# Reading a minibinder interface with a Knr4/Smi1-like protein

The target is a Knr4/Smi1-like domain-containing protein from Bacteroidota. Its binding site consists largely of loops, with contributions from strands and helices, and mixes acidic side chains and exposed backbone groups with patches of nonpolar surface.

Target sequence: MEIKHLNKLQENPTDGYSFNSPIPESEITELEVLFNDGKIFPHALRELMYLAGNFCYVLDYGIEDTPKKMQEFVREELKDTNQNINRPFYAIDTYNGNDQFLFIYLDEGNDPPVYQAQYYVENLGIYPITNSLSSYINDLIQRVKQGRNPF

Starting minibinder, 82 residues: SADMYAYYAMRHLLNFKAGINPARSKKLGEKYMEKFIKFAEPEDAKKAAKLLAEGIRTNNFDPLIDFIEYLMSQLPYDVTFR

A model of the two together, with the target as the first chain:
């Protein structure tokens, strides 16, 4: 897979962090079937899965250990809180003990903006927090390089 | 990290005790504690597993919360996560 957006995520971390762990391209295709109606993911998201889909040292899957289970958990929580996201989306990160999550819409280009959502805010309180997935990931990597906690 | 899982487990179990979203708070508290047990030092994981099982059986997590509070008090830094 060509790495166009997440070049910095290819580098192994230092300072006692665990290394990224990928998922195979066949599992990326499976996620595209399950969560994007068989359409190809944004290229930056495919890169994220290819480089760090099983484990990413700057992202938090919350209480789940796999990308599929993370997506299923978010969708179950939306249902349980009587909330909905009416567009194809993919959750990339967990905040505030699973009270919030960060996500991308799957129809906003190859390096899409990152949004936040809160389960207990009416209409999820959705707003963009960064202009692109790559800038979000790079900012977290930079925090680690500066000796800061990315979480 | 195990410290992060302990922090969130404690917060959710305290919410359960306070009656705040009790079913969800109990569920998340238990699940974050399971993650702590998976990644913690063996002695801490063993004690946490025992106290978690007791909490589930009795529906009273006070001994587990006390243990987590003790563990957090031993850290060399403030425990606050995003």

Every structure and outcome here is a computer prediction, with binding judged from a modelled interface rather than measured.

The binder meets the site with helix 1, helix 2 and its C-terminal residue. Each candidate is made from the incumbent, the best design so far, and compared with it. Mutations always refer to the binder.

## Helix 2 and the surface around target Ile63 and Glu77

The first candidate combines Y32L in helix 2 with Y77K in a loop, and it ranks better than the start. Binder Tyr32 lies against target Ile63 and Gly97 and hydrogen bonds to Asn98, whereas leucine keeps only the Ile63 contact. Neither residue at binder position 77 engages the target steadily. An aliphatic side chain may suit Ile63 well, but the gain cannot be assigned to either mutation. Both are carried forward.

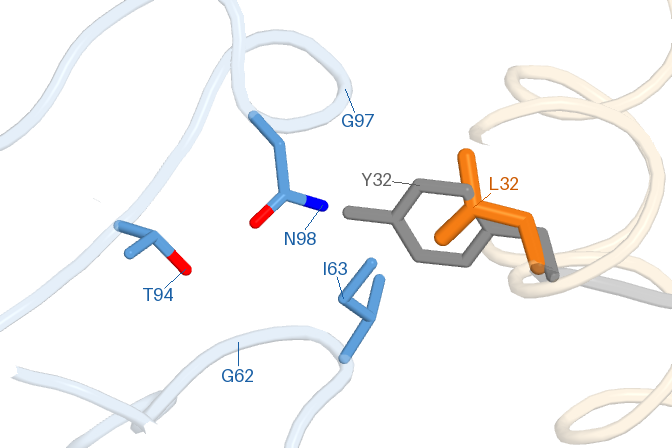
Y32L near target Ile63, Gly97 and Asn98, with the old side chain in gray, the new one in orange and target residues in blue. The close-ups each come from a single predicted structure, whose polar contacts are dashed; the discussion ignores those that don't recur across predictions.

R24F, in helix 2, is predicted to weaken binding greatly. Binder Arg24 forms salt bridges with target Glu77 and Asp99, hydrogen bonds to Tyr120 and the Asn98 backbone, and rests against Glu77 and Tyr120. With phenylalanine, the binder cannot be placed reliably. A phenyl ring offers neither charge nor hydrogen bond donors, which probably explains the loss. Arg24 stays.

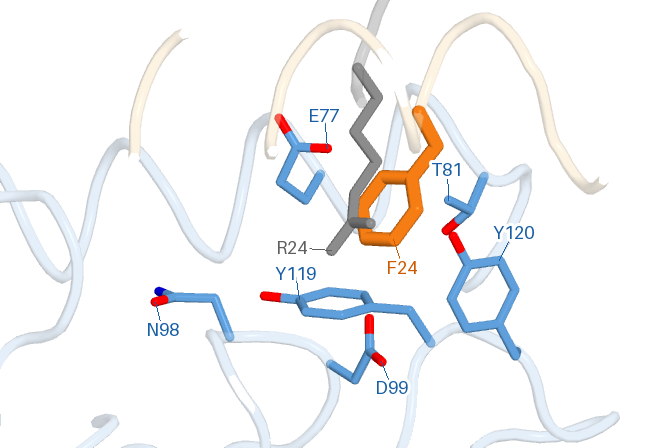
R24F among target Glu77, Asn98, Asp99 and Tyr120.

Pairing L32K with K35T, both in helix 2, gives a large predicted loss. In the incumbent, Leu32 and Lys35 both touch target Ile63, and Lys35 also hydrogen bonds to the backbone of target Gly62. The candidate has no dependable binding geometry. A charge beside Ile63 could be costly, and threonine may be too short to reach the loop, but the pair does not separate these effects. Neither is kept.

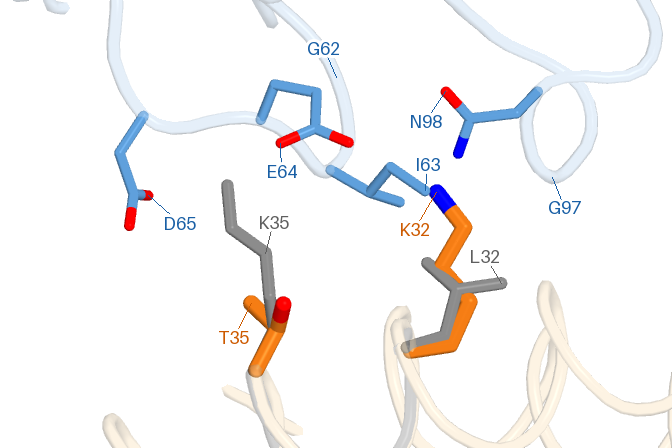
L32K and K35T, laid onto the incumbent's pose, near target Gly62, Ile63, Glu64 and Asp65.

## The C-terminus and the helices around target Asp93 to Asp99

Y8F in helix 1 and R82K at the C-terminus are together computed to be favorable, and the pair enters the incumbent. Binder Phe8 sits against target Asn96 and Gly97, as the tyrosine does. Binder Lys82 preserves the arginine's salt bridge to target Asp93, its packing against Tyr95 and Phe151, and its backbone hydrogen bond with Asn96. These unchanged contacts do not explain the gain.

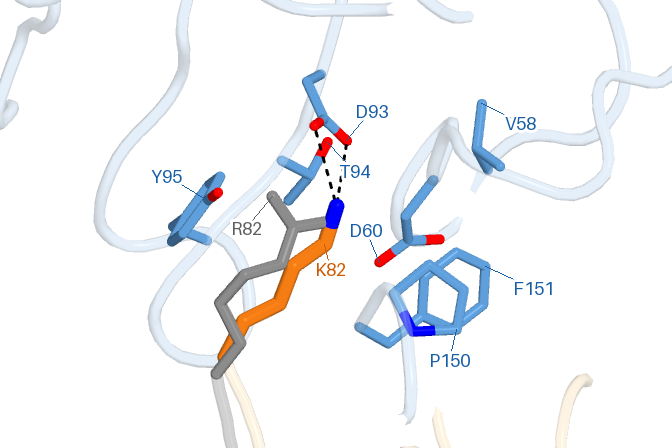
R82K beside target Asp93, Tyr95 and Phe151.

A candidate with R11Y in helix 1 and K31M in helix 2 ranks far worse and is set aside. Binder Arg11 hydrogen bonds to the side chain and backbone of target Asn96 and forms a salt bridge with Asp99. Tyrosine manages only a hydrogen bond to Asp99. Binder Met31 keeps the lysine's contact with target Ile63 and adds Phe73.

The rest of the interface also shifts. Among other changes, binder Met4 leaves target Phe151 and binder Tyr5 loses its hydrogen bond to target Asp60, while binder Lys27 gains a salt bridge to target Asp80. Losing the arginine's polar network is a plausible cause, though K31M may contribute.

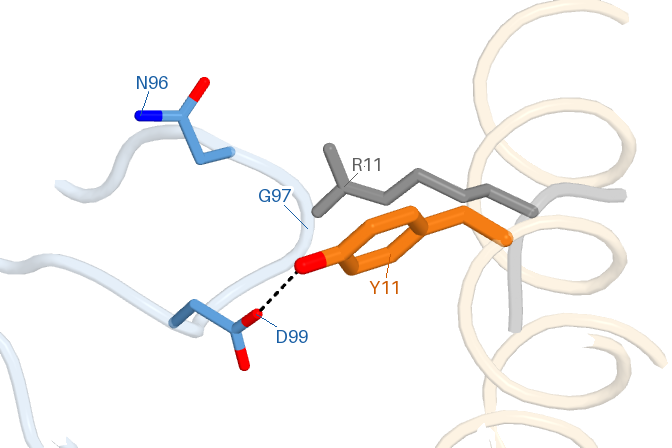
R11Y next to target Asn96, Gly97 and Asp99.

R24F, now made in the updated incumbent, again brings a large predicted loss. The mutation removes the arginine that links helix 2 to target Glu77, Asn98, Asp99 and Tyr120, and no convincing bound arrangement emerges. The same result in two backgrounds suggests that an aromatic ring, even near target Tyr120, cannot stand in for these polar bonds.

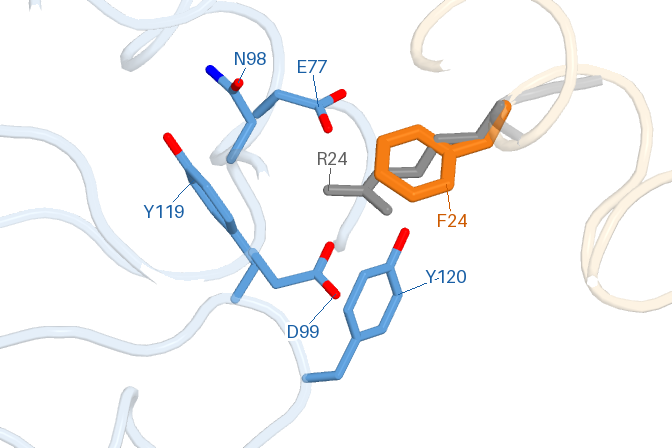
R24F, superimposed on the incumbent's pose, with target Glu77, Asn98, Asp99 and Tyr120.

On its own, R11H in helix 1 is computed to be unfavorable. Arginine reaches target Asn96 and Asp99, but histidine makes no lasting contact with the target. It is shorter and mostly uncharged at neutral pH, so the loss likely reflects both reach and charge. The incumbent keeps Arg11.

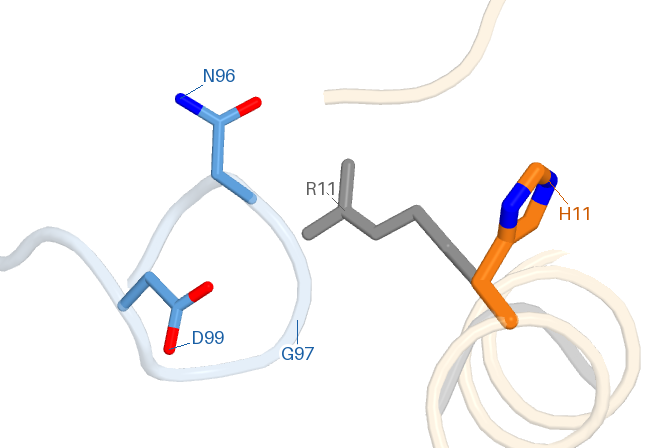
R11H with target Asn96, Gly97 and Asp99.

F8Y, which restores the starting residue in helix 1, ranks better and is carried forward. Either ring lies against target Asn96 and Gly97, and the hydroxyl makes no evident hydrogen bond to the target, so the contacts leave the preference unexplained.

This comparison does untangle the earlier pairing of Y8F and R82K. The new incumbent differs from the first candidate only by R82K and ranks above it, so the predictions prefer lysine to arginine at the C-terminus. An unfavorable mutation can travel unnoticed with a favorable one.

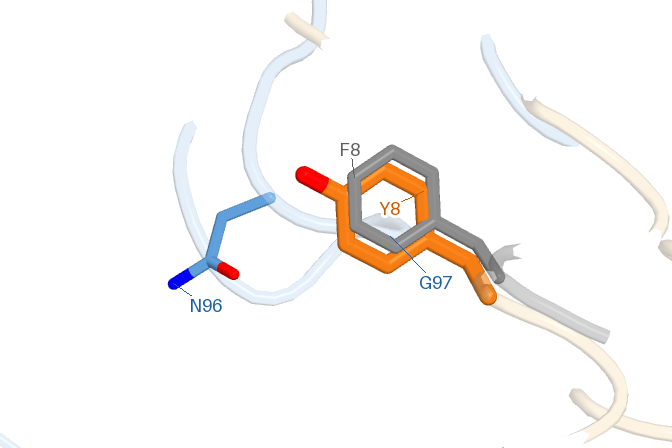
F8Y alongside target Asn96 and Gly97.

K35R in helix 2, combined with C-terminal K82Q, is predicted to weaken binding sharply. Binder Lys35 hydrogen bonds to the backbone at target Gly62 and Glu64. Arginine moves to Ile63 for both packing and backbone bonding, while retaining the salt bridge to target Asp65. Binder Gln82 keeps its contacts with target Asn96 and Phe151 but loses the Asp93 salt bridge and the Tyr95 packing. Binder Tyr5 also parts from target Asp60. The missing charge at position 82 is a reasonable suspect, but neither mutation is isolated, and both are dropped.

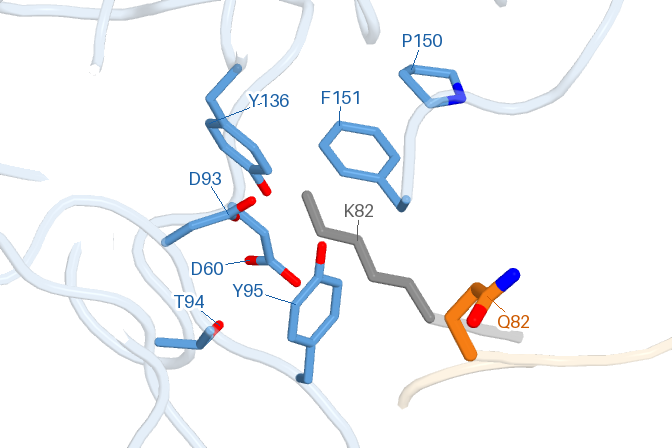
K82Q near target Asp93, Tyr95 and Phe151.

With R11W in helix 1, the design ranks far worse. The incumbent's arginine bonds to target Asn96 and Asp99, whereas the tryptophan variant cannot be positioned with confidence. Histidine, tyrosine and tryptophan all have hydrogen bond donors, yet each appears here in a lower-ranked candidate. The position seems to call for a positive charge on a long, flexible chain.

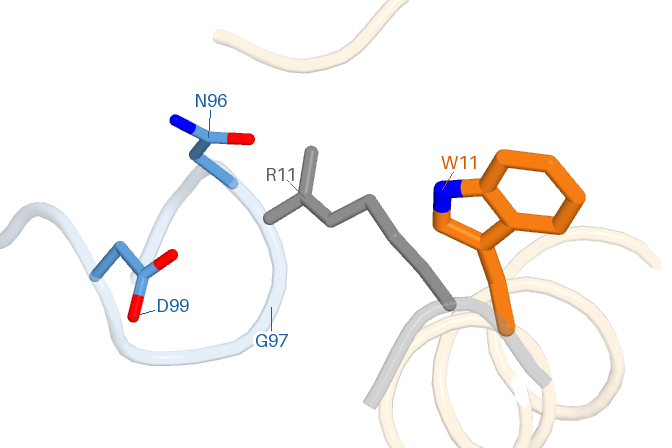
R11W, overlaid on the incumbent's pose, beside target Asn96, Gly97 and Asp99.

The helix 2 pair R24S and L32V is computed to be strongly unfavorable, and the incumbent stands. The candidate's placement is too uncertain to yield new contacts. Serine is presumably unable to span target Glu77 and Asp99 as arginine does. Valine is shorter than leucine and less suited to a helix, so packing against target Ile63 may also suffer. The R24F results make loss of the arginine a likely contributor, without clearing L32V.

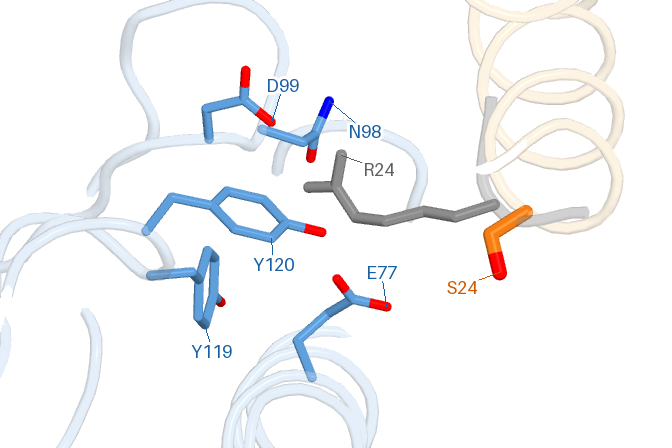
R24S, laid onto the incumbent's pose, among target Glu77, Asn98, Asp99 and Tyr120.

Y8N in helix 1 and K82M at the C-terminus together produce a large predicted loss. Binder Asn8 still touches target Gly97 but gives up the ring's contact with Asn96. Binder Met82 only grazes target Asn96, losing the lysine's hold on Asp93, Tyr95 and Phe151. Elsewhere, binder Leu32 gains contact with target Gly97, and binder Tyr5 stops packing against target Asp60. Methionine is nearly as long as lysine, so its lost packing hints that the salt bridge helps seat the terminus. Either mutation could contribute to the outcome, and neither is retained.

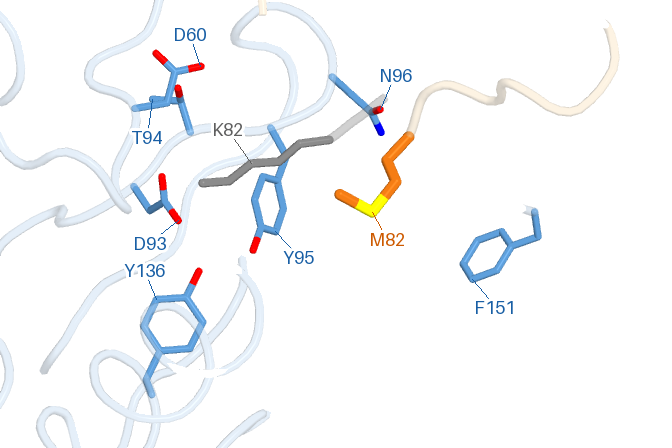
K82M with target Asp93, Tyr95, Asn96 and Phe151.

## The nonpolar patch at target Ile63 and the polar contacts beyond it

L28F, in helix 2, ranks far worse than the incumbent. Binder Leu28 nestles against target Ile63 and Phe73. Phenylalanine keeps these contacts and extends to Glu77 and Asn98, while binder Leu32 picks up target Gly97. However, binder Arg24 loses its hydrogen bond to the backbone of target Asn98. The larger ring may crowd the arginine, which sits one helical turn away. Added contact does not guarantee a better design, and leucine stays.

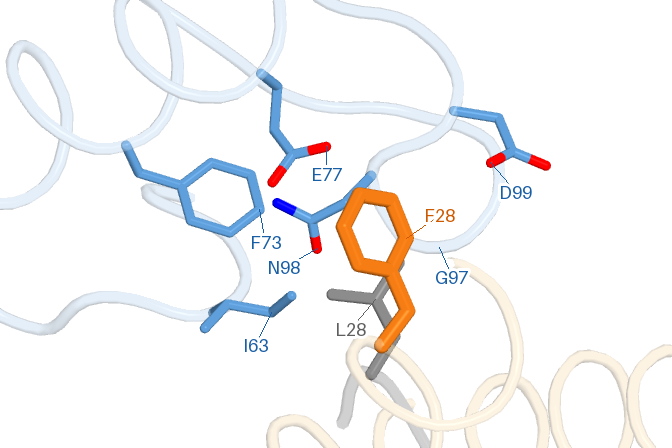
L28F amid target Ile63, Phe73, Glu77 and Asn98.

R11H, this time with tyrosine at binder position 8, is again predicted to weaken binding. The arginine's bonds from helix 1 to target Asn96 and Asp99 disappear, and histidine forms nothing stable in their place. Arginine is thus preferred with either ring at position 8, and it remains.

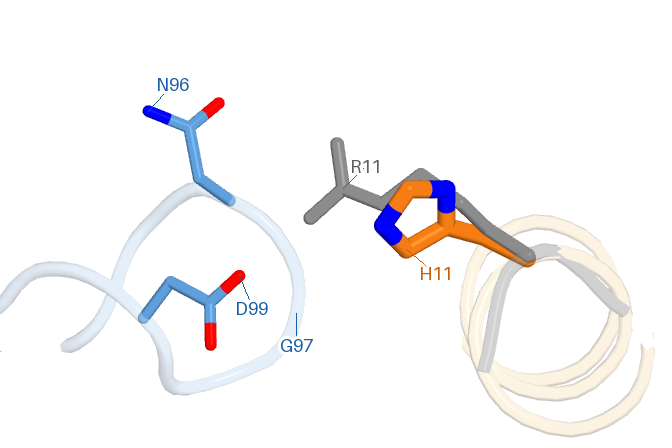
R11H in the vicinity of target Asn96, Gly97 and Asp99.

K31G, in helix 2, gives a predicted gain and joins the incumbent. Binder Lys31 leans on target Ile63, which glycine hardly reaches. Meanwhile, binder Leu28 gains contact with target Asn98 and binder Phe39 with target Phe55, although binder Arg11 loses its hydrogen bond to the backbone of target Asn96. Glycine usually destabilizes helices, so the result runs against a common rule. Removing the side chain may let helix 2 settle differently against the target.

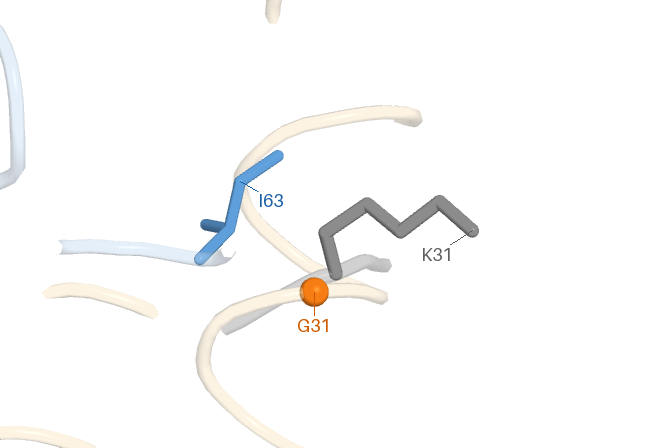
K31G beside target Ile63.

The loop mutation N21V, together with C-terminal K82S, is computed to be highly unfavorable. Binder Asn21 only brushes target Tyr120, whereas binder Lys82 engages target Asp93, Tyr95, Asn96 and Phe151. No reliable complex is predicted for the candidate. Serine lacks lysine's length and charge, making K82S the likelier cause, though an effect of valine on the loop cannot be excluded. Neither is adopted.

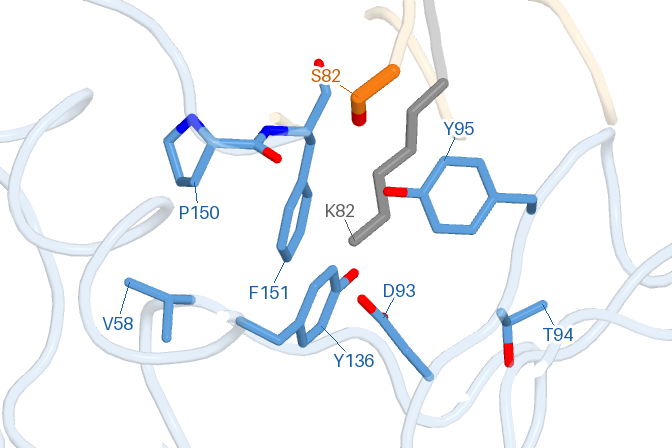
K82S, superimposed on the incumbent's pose, near target Asp93, Tyr95 and Phe151.

## The interface as a whole

The best design overall carries K31G, Y32L, Y77K and R82K. It ranks far better than the start, and its interface is predicted with confidence.

Its sequence: SADMYAYYAMRHLLNFKAGINPARSKKLGEGLMEKFIKFAEPEDAKKAAKLLAEGIRTNNFDPLIDFIEYLMSQLPKDVTFK

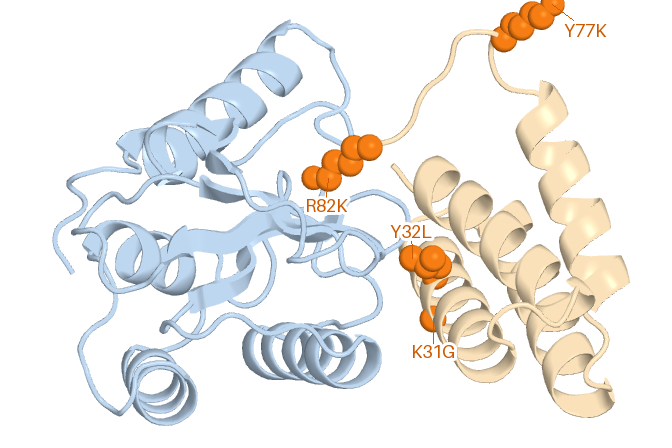
The whole final complex, with the target in pale blue, the binder in pale orange and side chains that differ from the start as orange spheres.

For this target, the predictions favor long, positively charged side chains facing the acidic groups. Binder Arg24 has the clearest support, bridging target Glu77 and Asp99 while bonding to Asn98 and Tyr120. At binder position 82, lysine is preferred to arginine, pairing with target Asp93 and lying against Tyr95 and Phe151. Binder Lys35 and Lys38 meet target Asp65, although position 35 is varied only in pairs and position 38 not at all. Arginine is also favored at binder position 11, with the caveat that its bonds are not among the final model's steady contacts.

Between these charges, the predictions favor nonpolar packing of modest bulk: leucines at binder positions 28 and 32 against target Ile63, with glycine at 31. On helix 1, they favor Tyr8 over target Asn96 and Gly97.

The predictions argue against aromatic replacements for binder Arg11 or Arg24, and against a bulky ring at position 28. Less conclusively, since the evidence comes from paired mutations, they also disfavor a neutral residue at 82, serine at 24, asparagine at 8, lysine or valine at 32, and threonine or arginine at 35.